Scientist: The target is Vrn3, with this sequence: MAGRDRDPLVVGRVVGDVLDPFVRTTNLRATFGNRTVSNGCELKPSMVAQQPRVEVGGNEMRTFYTLVMVDPDAPSPSDPNLREYLHWLVTDIPGTTGASFGQEVMCYESPRPTMGIHRFVLVLFQQLGRQTVYAPGWRQNFNTRDFAELYNLGPPVAAVYFNCQREAGSGGRRMYN

The starting minibinder is: PLTLASLTPSDRRIYDDAKRELYAVFREVARAEAAAAGLGDAEEGDPEVEAEYAREFNELYDEEFFLHYVAEALRQMQ

Computed backbone of the complex, before any changes:
């Protein structure tokens, strides 16, 4: 109980809203510019406008990984009726390398929250082998659990998340005249 | 869809550079894995070992893999 309650993924309700409980078995590092994501950190939209460098662990390149990035709080955390919103999907990432060698199935869409603080969750899955993944028709109402089941990805092997909210000054664009 | 035969010379350079870079990583990782498994420090220059690295790499990282990489790189250059 206490160890599980102190897990940032549990405290942040990523376990629950996006994922079932899992054991982290693989390193996952995501870096936006000079900022490496740590669970629960806050990053401004300007810092996450471009896709991060993503490094995946492992000790051999015969294993391939799938990276999923979702927002479970879209369009707002008080009424997340687009949960989950798919921001990035990269498959066939060779172990020990990174997302740059993967196959981008859904291109990176910058976080641009308009209401409330949103969690942006990066989830790593280990593939059984190379596989063809078809892009979903929509980014909204993506279900990470169902996606993992559809492609036999098993439980997550790593996850990390950051918080993001509308940047100061950006609200002026929503002032209507 | 892209094919190897349809690549321009510049697109072929992207293909070749990516393959070379990834193979260099693959080889270093395979050597480290062998060393960790108690096969001594990685055997350098053994022709049979080097041929096996290349064979395994080409099986795992085939033409389709690198054609997809080229297509993605070209899309990002837009």
């Amino acid at each position: 109980m206490a160890g599980r309650d102190r897990d940032p993924l549990v405290v942040g309700r990523v376990v629950g809203d996006v994922l079932d409980p899992f054991v982290r078995t693989t390193n996952l590092r995501a870096t936006f510019g000079n900022r490496t994501v740590s669970n629960g950190c806050e990053l401004k939209p300007s810092m996450v406008a471009q896709q991060p460098r993503v490094e995946v662990g492992g000790n051999e390149m015969r294993t391939f990984y799938t990276l999923v990035m979702v927002d479970p709080d879209a369009p707002s955390p008080s009424d997340p009726n687009l949960r989950e919103y798919l921001h990035w999907l990269v498959t066939d990432i060779p172990g020990t390398t990174g997302a740059s060698f993967g196959q981008e199935v859904m291109c990176y869409e910058s976080p641009r929250p308009t209401m409330g603080i949103h969690r942006f969750v990066l989830v790593l899955f280990q593939q059984l082998g190379r596989q063809t993944v078809y892009a979903p028709g929509w980014r909204q109402n993506f279900n990470t659990r169902d996606f993992a089941e559809l492609y036999n990805l098993g439980p997550p092997v790593a996850a990390v998340y950051f918080n993001c909210q509308r940047e100061a000054g950006s609200g002026g664009r929503r002032m209507y005249n | 869809p892209l094919t190897l035969a349809s690549l321009t010379p510049s697109d072929r350079r992207i293909y070749d550079d990516a393959k070379r870079e990834l193979y260099a990583v693959f080889r270093e990782v395979a050597r480290a894995e062998a060393a960790a498994a108690g096969l001594g420090d990685a055997e350098e220059g053994d022709p049979e070992v080097e041929a096996e690295y290349a064979r395994e790499f080409n099986e795992l990282y085939d033409e389709e893999f690198f054609l997809h990489y080229v297509a993605e790189a070209l899309r990002q250059m837009q």

Colleague: All structures and changes in binding here are predictions, not measurements.

Scientist: Do the binder edits Leu22→Phe, Val29→Asn and Gln76→His leave predicted binding intact? Leu22 rests on target Met61 and Phe101, Val29 meets target Glu60 and Thr96, and Gln76 grazes target Gln51 and Glu104.

Colleague: No, predicted binding is badly impaired, and no reliable pose emerges. Phenylalanine may crowd leucine's spot, while asparagine makes a nonpolar contact polar.

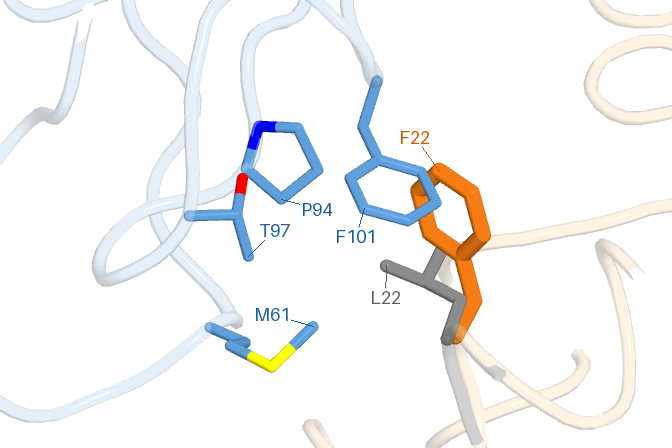
Leu22→Phe is overlaid on the parent's pose near target Met61 and Phe101, with the old side chain gray, the new orange and the target blue. Dashes in these pictures mark polar contacts in a single prediction; the text goes by what most predictions agree on, which may be fewer bonds.

Scientist: Is the Leu60→Ile, Phe65→Tyr, His68→Pro variant predicted to bind more tightly than the parent? Leu60 contacts target Arg62, and its backbone hydrogen-bonds to target Arg130. Phe65 meets target Pro94 and Arg130; His68 touches target Gln103.

Colleague: No, it is predicted to bind far less tightly, with its placement uncertain. Proline could distort helix 4, though the other edits may contribute.

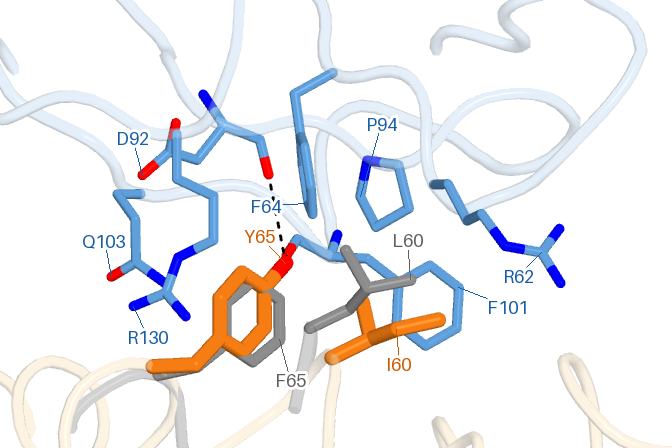
Phe65→Tyr and Leu60→Ile are shown with target Arg62, Pro94 and Arg130.

Scientist: What would you expect from Leu22→Asp, Val25→Tyr and Gln76→Asp? Leu22 and Val25, on helix 1, share target Met61, while Gln76 skims target Glu104.

Colleague: I would expect much weaker binding. There is no dependable pose, but burying aspartate's charge against a greasy surface should be costly, and tyrosine may be too bulky.

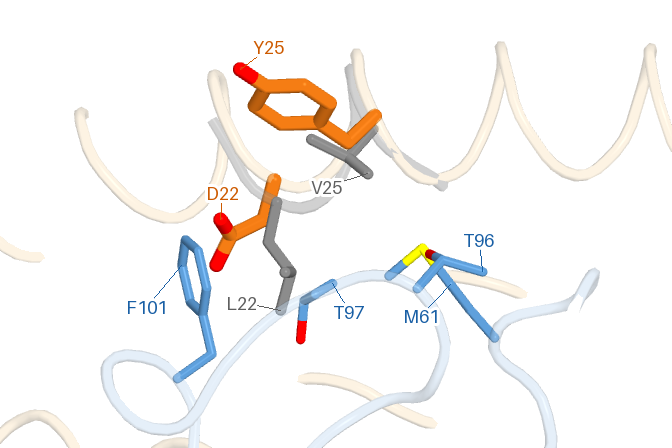
Leu22→Asp and Val25→Tyr are overlaid on the parent's pose near target Met61 and Phe101.

Scientist: Does the Glu33→Lys, Glu56→Asp variant lose or gain computed affinity? Both glutamates form salt bridges with target Arg62.

Colleague: It loses a great deal of predicted affinity and has no convincing pose. Lysine probably repels the arginine, and the shorter aspartate may struggle to reach it.

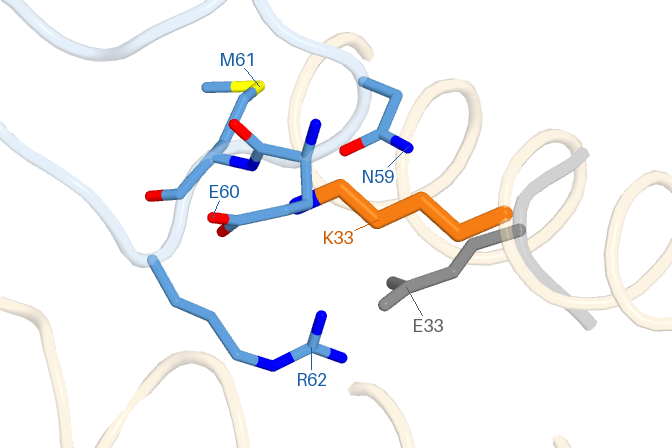
Glu33→Lys is overlaid on the parent's pose near target Glu60 and Arg62.

Scientist: Predict which way Val29→Gln, Leu60→Met and His68→Lys shift affinity. On the target, Val29 touches Glu60 and Thr96, Leu60 holds Arg62 and Arg130, and His68 meets Gln103.

Colleague: Downward; predicted affinity drops. The binder shifts: Gln29 hydrogen-bonds to the target backbone at Asn59 and Met61, Lys68 meets target Phe101, and Met60 contacts target Arg62 and Phe64 but loses the Arg130 bond. Binder Leu22 also leaves target Phe101. The new bonds apparently cannot repay these losses.

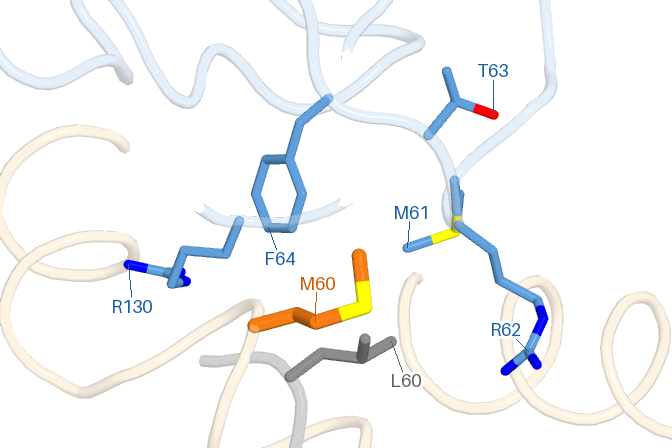
Leu60→Met is shown with target Arg62, Phe64 and Arg130.

Scientist: Do Ala30→Met and Tyr69→Phe leave modelled binding intact? Ala30 has no steady contact, and Tyr69, on helix 4, leans against target Phe101.

Colleague: Yes, and predicted binding improves, so this becomes the parent. Phe69 keeps the ring contact, Met30 grazes target Arg62, and binder His68 gains a hydrogen bond to target Glu104's backbone. Dropping the hydroxyl may suit the nonpolar contact, but neither edit is tested alone.

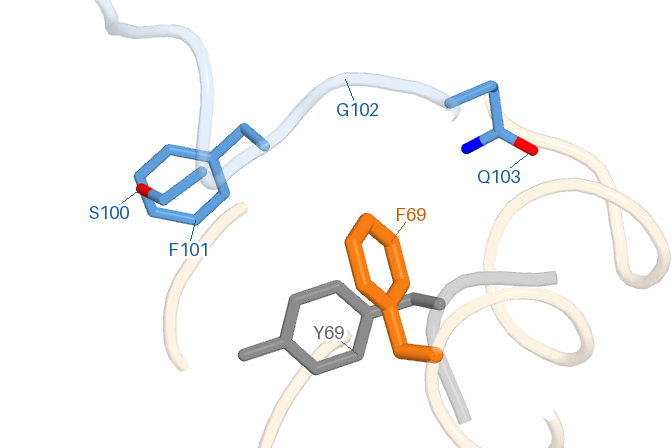
Tyr69→Phe is shown with target Ser100 and Phe101.

Scientist: Is the Leu22→Ala, Phe69→Trp variant expected to bind more tightly? Both old residues touch target Phe101, and Leu22 also meets target Met61.

Colleague: No, modelled binding is far weaker, with no trustworthy pose. Alanine probably leaves a gap, while tryptophan may overfill the space beside target Phe101.

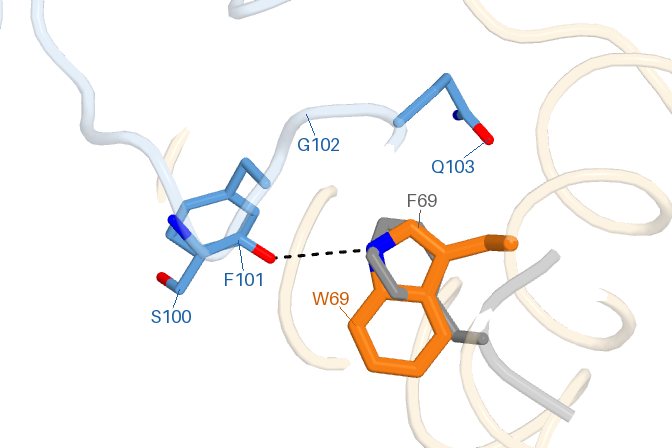
Phe69→Trp is shown with target Phe101 and Gln103.

Scientist: What should Leu22→Lys, Glu33→Asp and Glu64→Gly do? Leu22 covers target Met61 and Phe101, Glu33 pairs with target Arg62, and Glu64 brushes target Gln103.

Colleague: They are expected to weaken binding greatly; the prediction finds no clear pose. Lysine puts charge on a nonpolar patch, aspartate shortens a salt-bridging arm, and glycine may loosen helix 4.

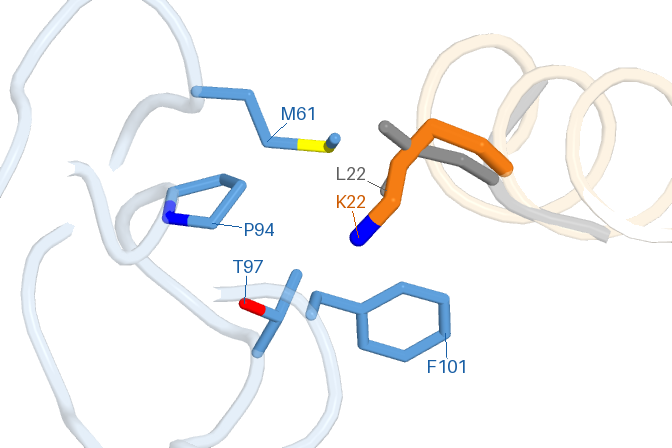
Leu22→Lys is overlaid on the parent's pose near target Met61 and Phe101.

Scientist: Is computed affinity lost or gained with Val25→Phe, Leu60→Met and Phe69→Trp? The old side chains lie against target Met61, Arg62 and Phe101, respectively.

Colleague: Much predicted affinity is lost, and the placement is unreliable. Two enlarged side chains may stop the helices from seating around target Met61 and Phe101.

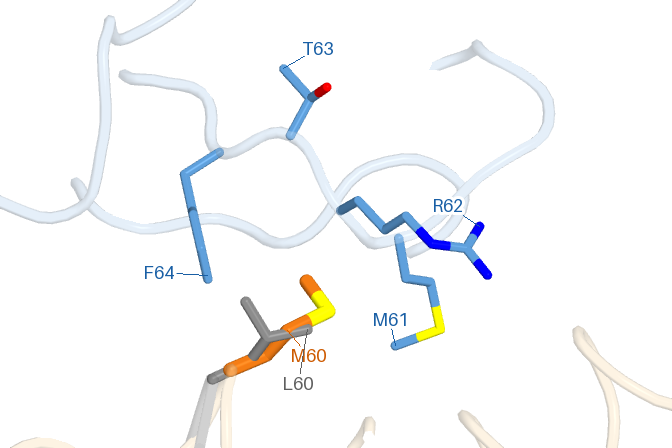
Leu60→Met is shown with target Arg62 and Phe64.

Scientist: Which way do Leu60→Phe and Asp62→Tyr move predicted affinity? Both old residues hold target Arg130, Leu60 through its backbone and the loop residue Asp62 through a salt bridge.

Colleague: Steeply downward, by prediction, with no credible pose. Tyrosine cannot keep the salt bridge, and phenylalanine may fit poorly against target Arg62.

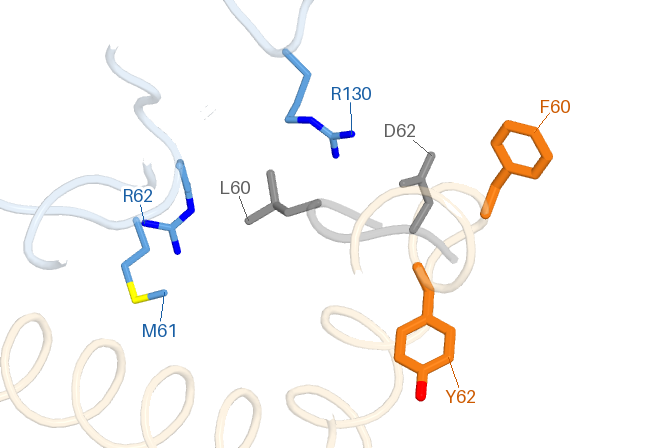
Leu60→Phe and Asp62→Tyr are overlaid on the parent's pose near target Arg62 and Arg130.

Scientist: Do Ala42→Glu, Tyr53→Trp and Glu72→Thr leave modelled binding intact? Ala42 and Tyr53 make no lasting target contact; Glu72 sits near the like charge of target Glu104.

Colleague: Yes, predicted binding is essentially untouched, so the parent stays. Thr72 rests on target Glu104, and the other two remain off the interface. Any relief of repulsion brings no evident net gain.

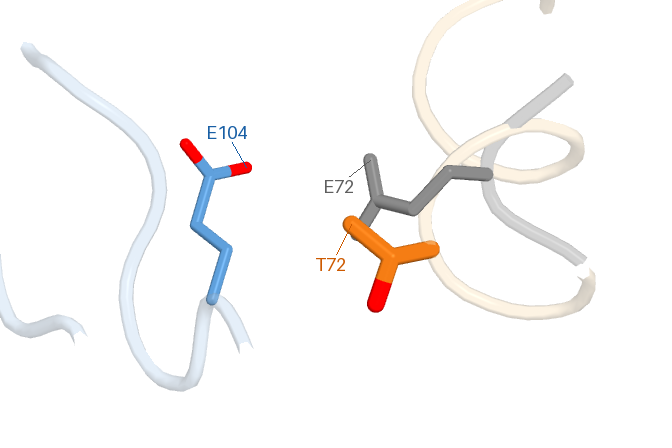
Glu72→Thr is shown with target Glu104.

Scientist: Is computed binding tighter with Leu22→Val, Glu56→Gln and Glu64→Leu? Leu22 contacts target Met61 and Phe101, Glu56 pairs with target Arg62, and Glu64 skims target Gln103.

Colleague: No, it is predicted to be far looser, without a settled pose. Valine may fall short of the nonpolar patch, and glutamine lacks the charge for a salt bridge.

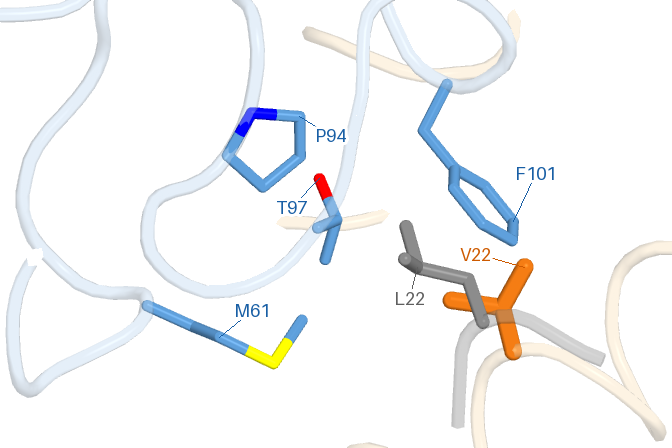
Leu22→Val is overlaid on the parent's pose near target Met61 and Phe101.

Scientist: What do you expect of His68→Pro and Glu72→Thr? His68 touches target Gln103 and Glu104, hydrogen-bonding to the latter's backbone, and Glu72 lies near that same glutamate.

Colleague: Weaker binding is expected. Pro68 keeps only target Gln103, and Thr72 has no steady contact. Since Thr72 also appears in a neutral variant, proline is the likelier cause, removing a hydrogen bond and perhaps bending the helix.

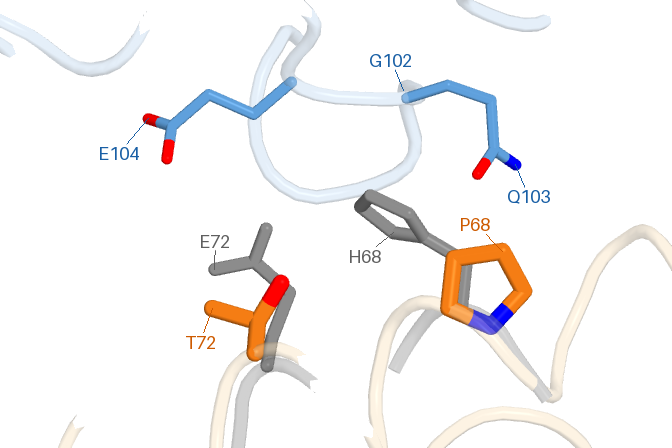
His68→Pro and Glu72→Thr are shown with target Gln103 and Glu104.

Scientist: Does the Leu22→Trp, His68→Asn, Arg75→His variant lose or gain modelled affinity? Leu22 sits on target Met61 and Phe101, His68 on target Gln103 and Glu104, and Arg75 just reaches that glutamate.

Colleague: It loses heavily in predicted affinity, and its pose is uncertain. I suspect the oversized tryptophan, since every variant replacing Leu22 so far fares badly, though always with other edits.

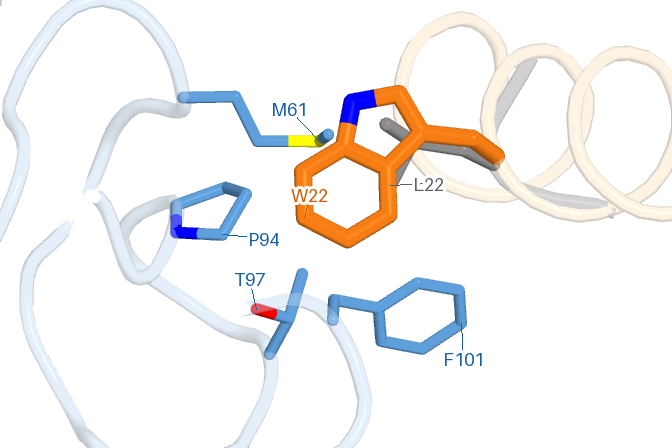
Leu22→Trp is overlaid on the parent's pose near target Met61 and Phe101.

Scientist: Predict the direction for Val25→Ile, His68→Asn and Glu72→Thr. Val25 touches target Met61, His68 meets target Gln103 and Glu104, and Glu72 faces that glutamate's charge.

Colleague: Upward; predicted affinity rises, making this the parent. Ile25 reaches target Thr97 as well as Met61, Asn68 hydrogen-bonds to target Gln103, and Thr72 lies against target Glu104. Isoleucine's extra carbon may fill space without a ring's bulk, but the edits' contributions cannot be separated.

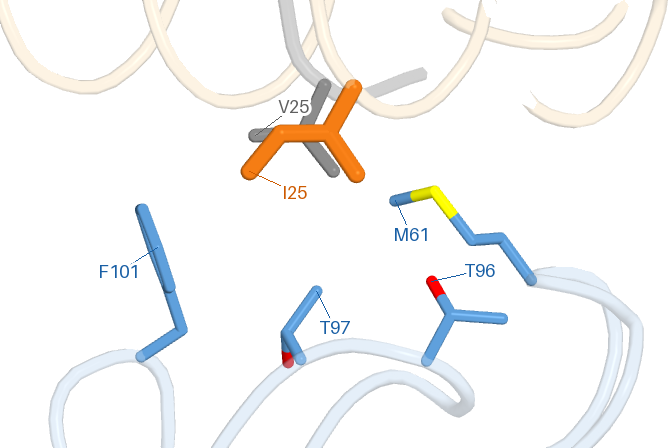
Val25→Ile is shown with target Met61 and Thr97.

Scientist: Do Phe26→Trp, Asp62→Tyr and Gln76→Tyr leave computed binding intact? Phe26 contacts target Met61, Asp62 pairs with target Arg130, and Gln76 now hydrogen-bonds to target Glu104.

Colleague: No, they impair predicted binding. Trp26 adds target Arg62, and Tyr76 hydrogen-bonds to target Gln51, Glu104 and Tyr108's backbone. However, Tyr62 merely leans on target Arg130, which also loses binder Phe65. The missing salt bridge may outweigh the additions.

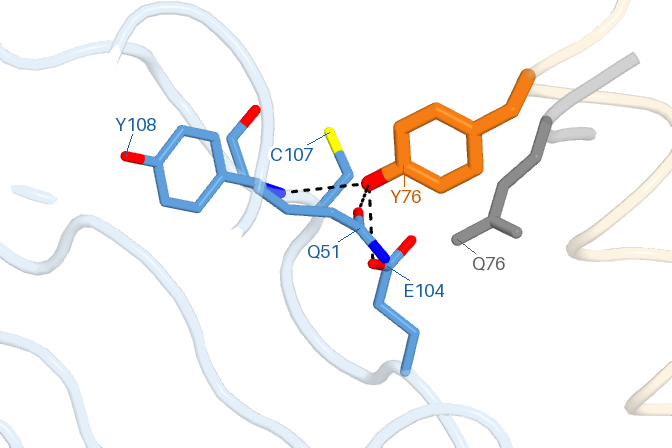
Gln76→Tyr is shown with target Gln51, Glu104 and Tyr108.

Scientist: Is the Ala18→Gly, Lys19→Arg, Ala73→Lys variant expected to bind more tightly than the parent? Ala18 grazes target Phe101, and the others have no steady contact.

Colleague: Yes, it is predicted to bind more tightly, and the edits are kept. Lys73 hydrogen-bonds to target Ser100's backbone, Gly18 still grazes target Phe101, and Arg19 stays off the interface. The new bond is a plausible explanation, though it is not isolated.

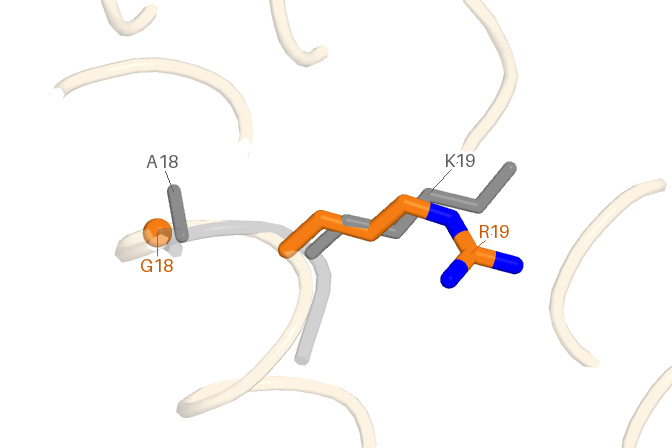
Ala18→Gly and Lys19→Arg are shown, with no target residue close enough to draw.

Scientist: Which design is best overall?

Colleague: That last variant, which is predicted to bind far better than the start. It carries Ala18→Gly, Lys19→Arg, Val25→Ile, Ala30→Met, His68→Asn, Tyr69→Phe, Glu72→Thr and Ala73→Lys.

Its sequence is: PLTLASLTPSDRRIYDDGRRELYAIFREVMRAEAAAAGLGDAEEGDPEVEAEYAREFNELYDEEFFLNFVATKLRQMQ

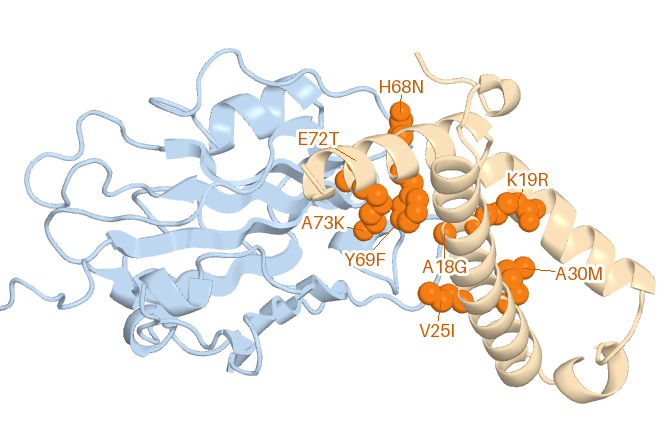
The final complex shows the target in pale blue and the binder in pale orange, with side chains that differ from the start as orange spheres.

Scientist: What does this target want from a binder?

Colleague: The predictions favor closely fitted nonpolar side chains over target Met61, Pro94 and Phe101, supplied by binder Leu22, Ile25, Phe26, Val29, Tyr61, Phe65 and Phe69. They also favor acidic partners for the arginines: binder Glu33 and Glu56 for target Arg62, and binder Asp62 for target Arg130, with binder Leu60 touching both. Along helix 4, polar Asn68, Thr72, Lys73, Arg75 and Gln76 provide hydrogen bonds to target Ser100, Gln103, Glu104 and Gln51.

Because the edits come in groups, the warnings are inferences. The predictions disfavor replacing Leu22 or Leu60, aromatic rings at binder position 25, tryptophan at 69, proline at 68, and shortening, neutralizing or reversing the salt-bridging acids.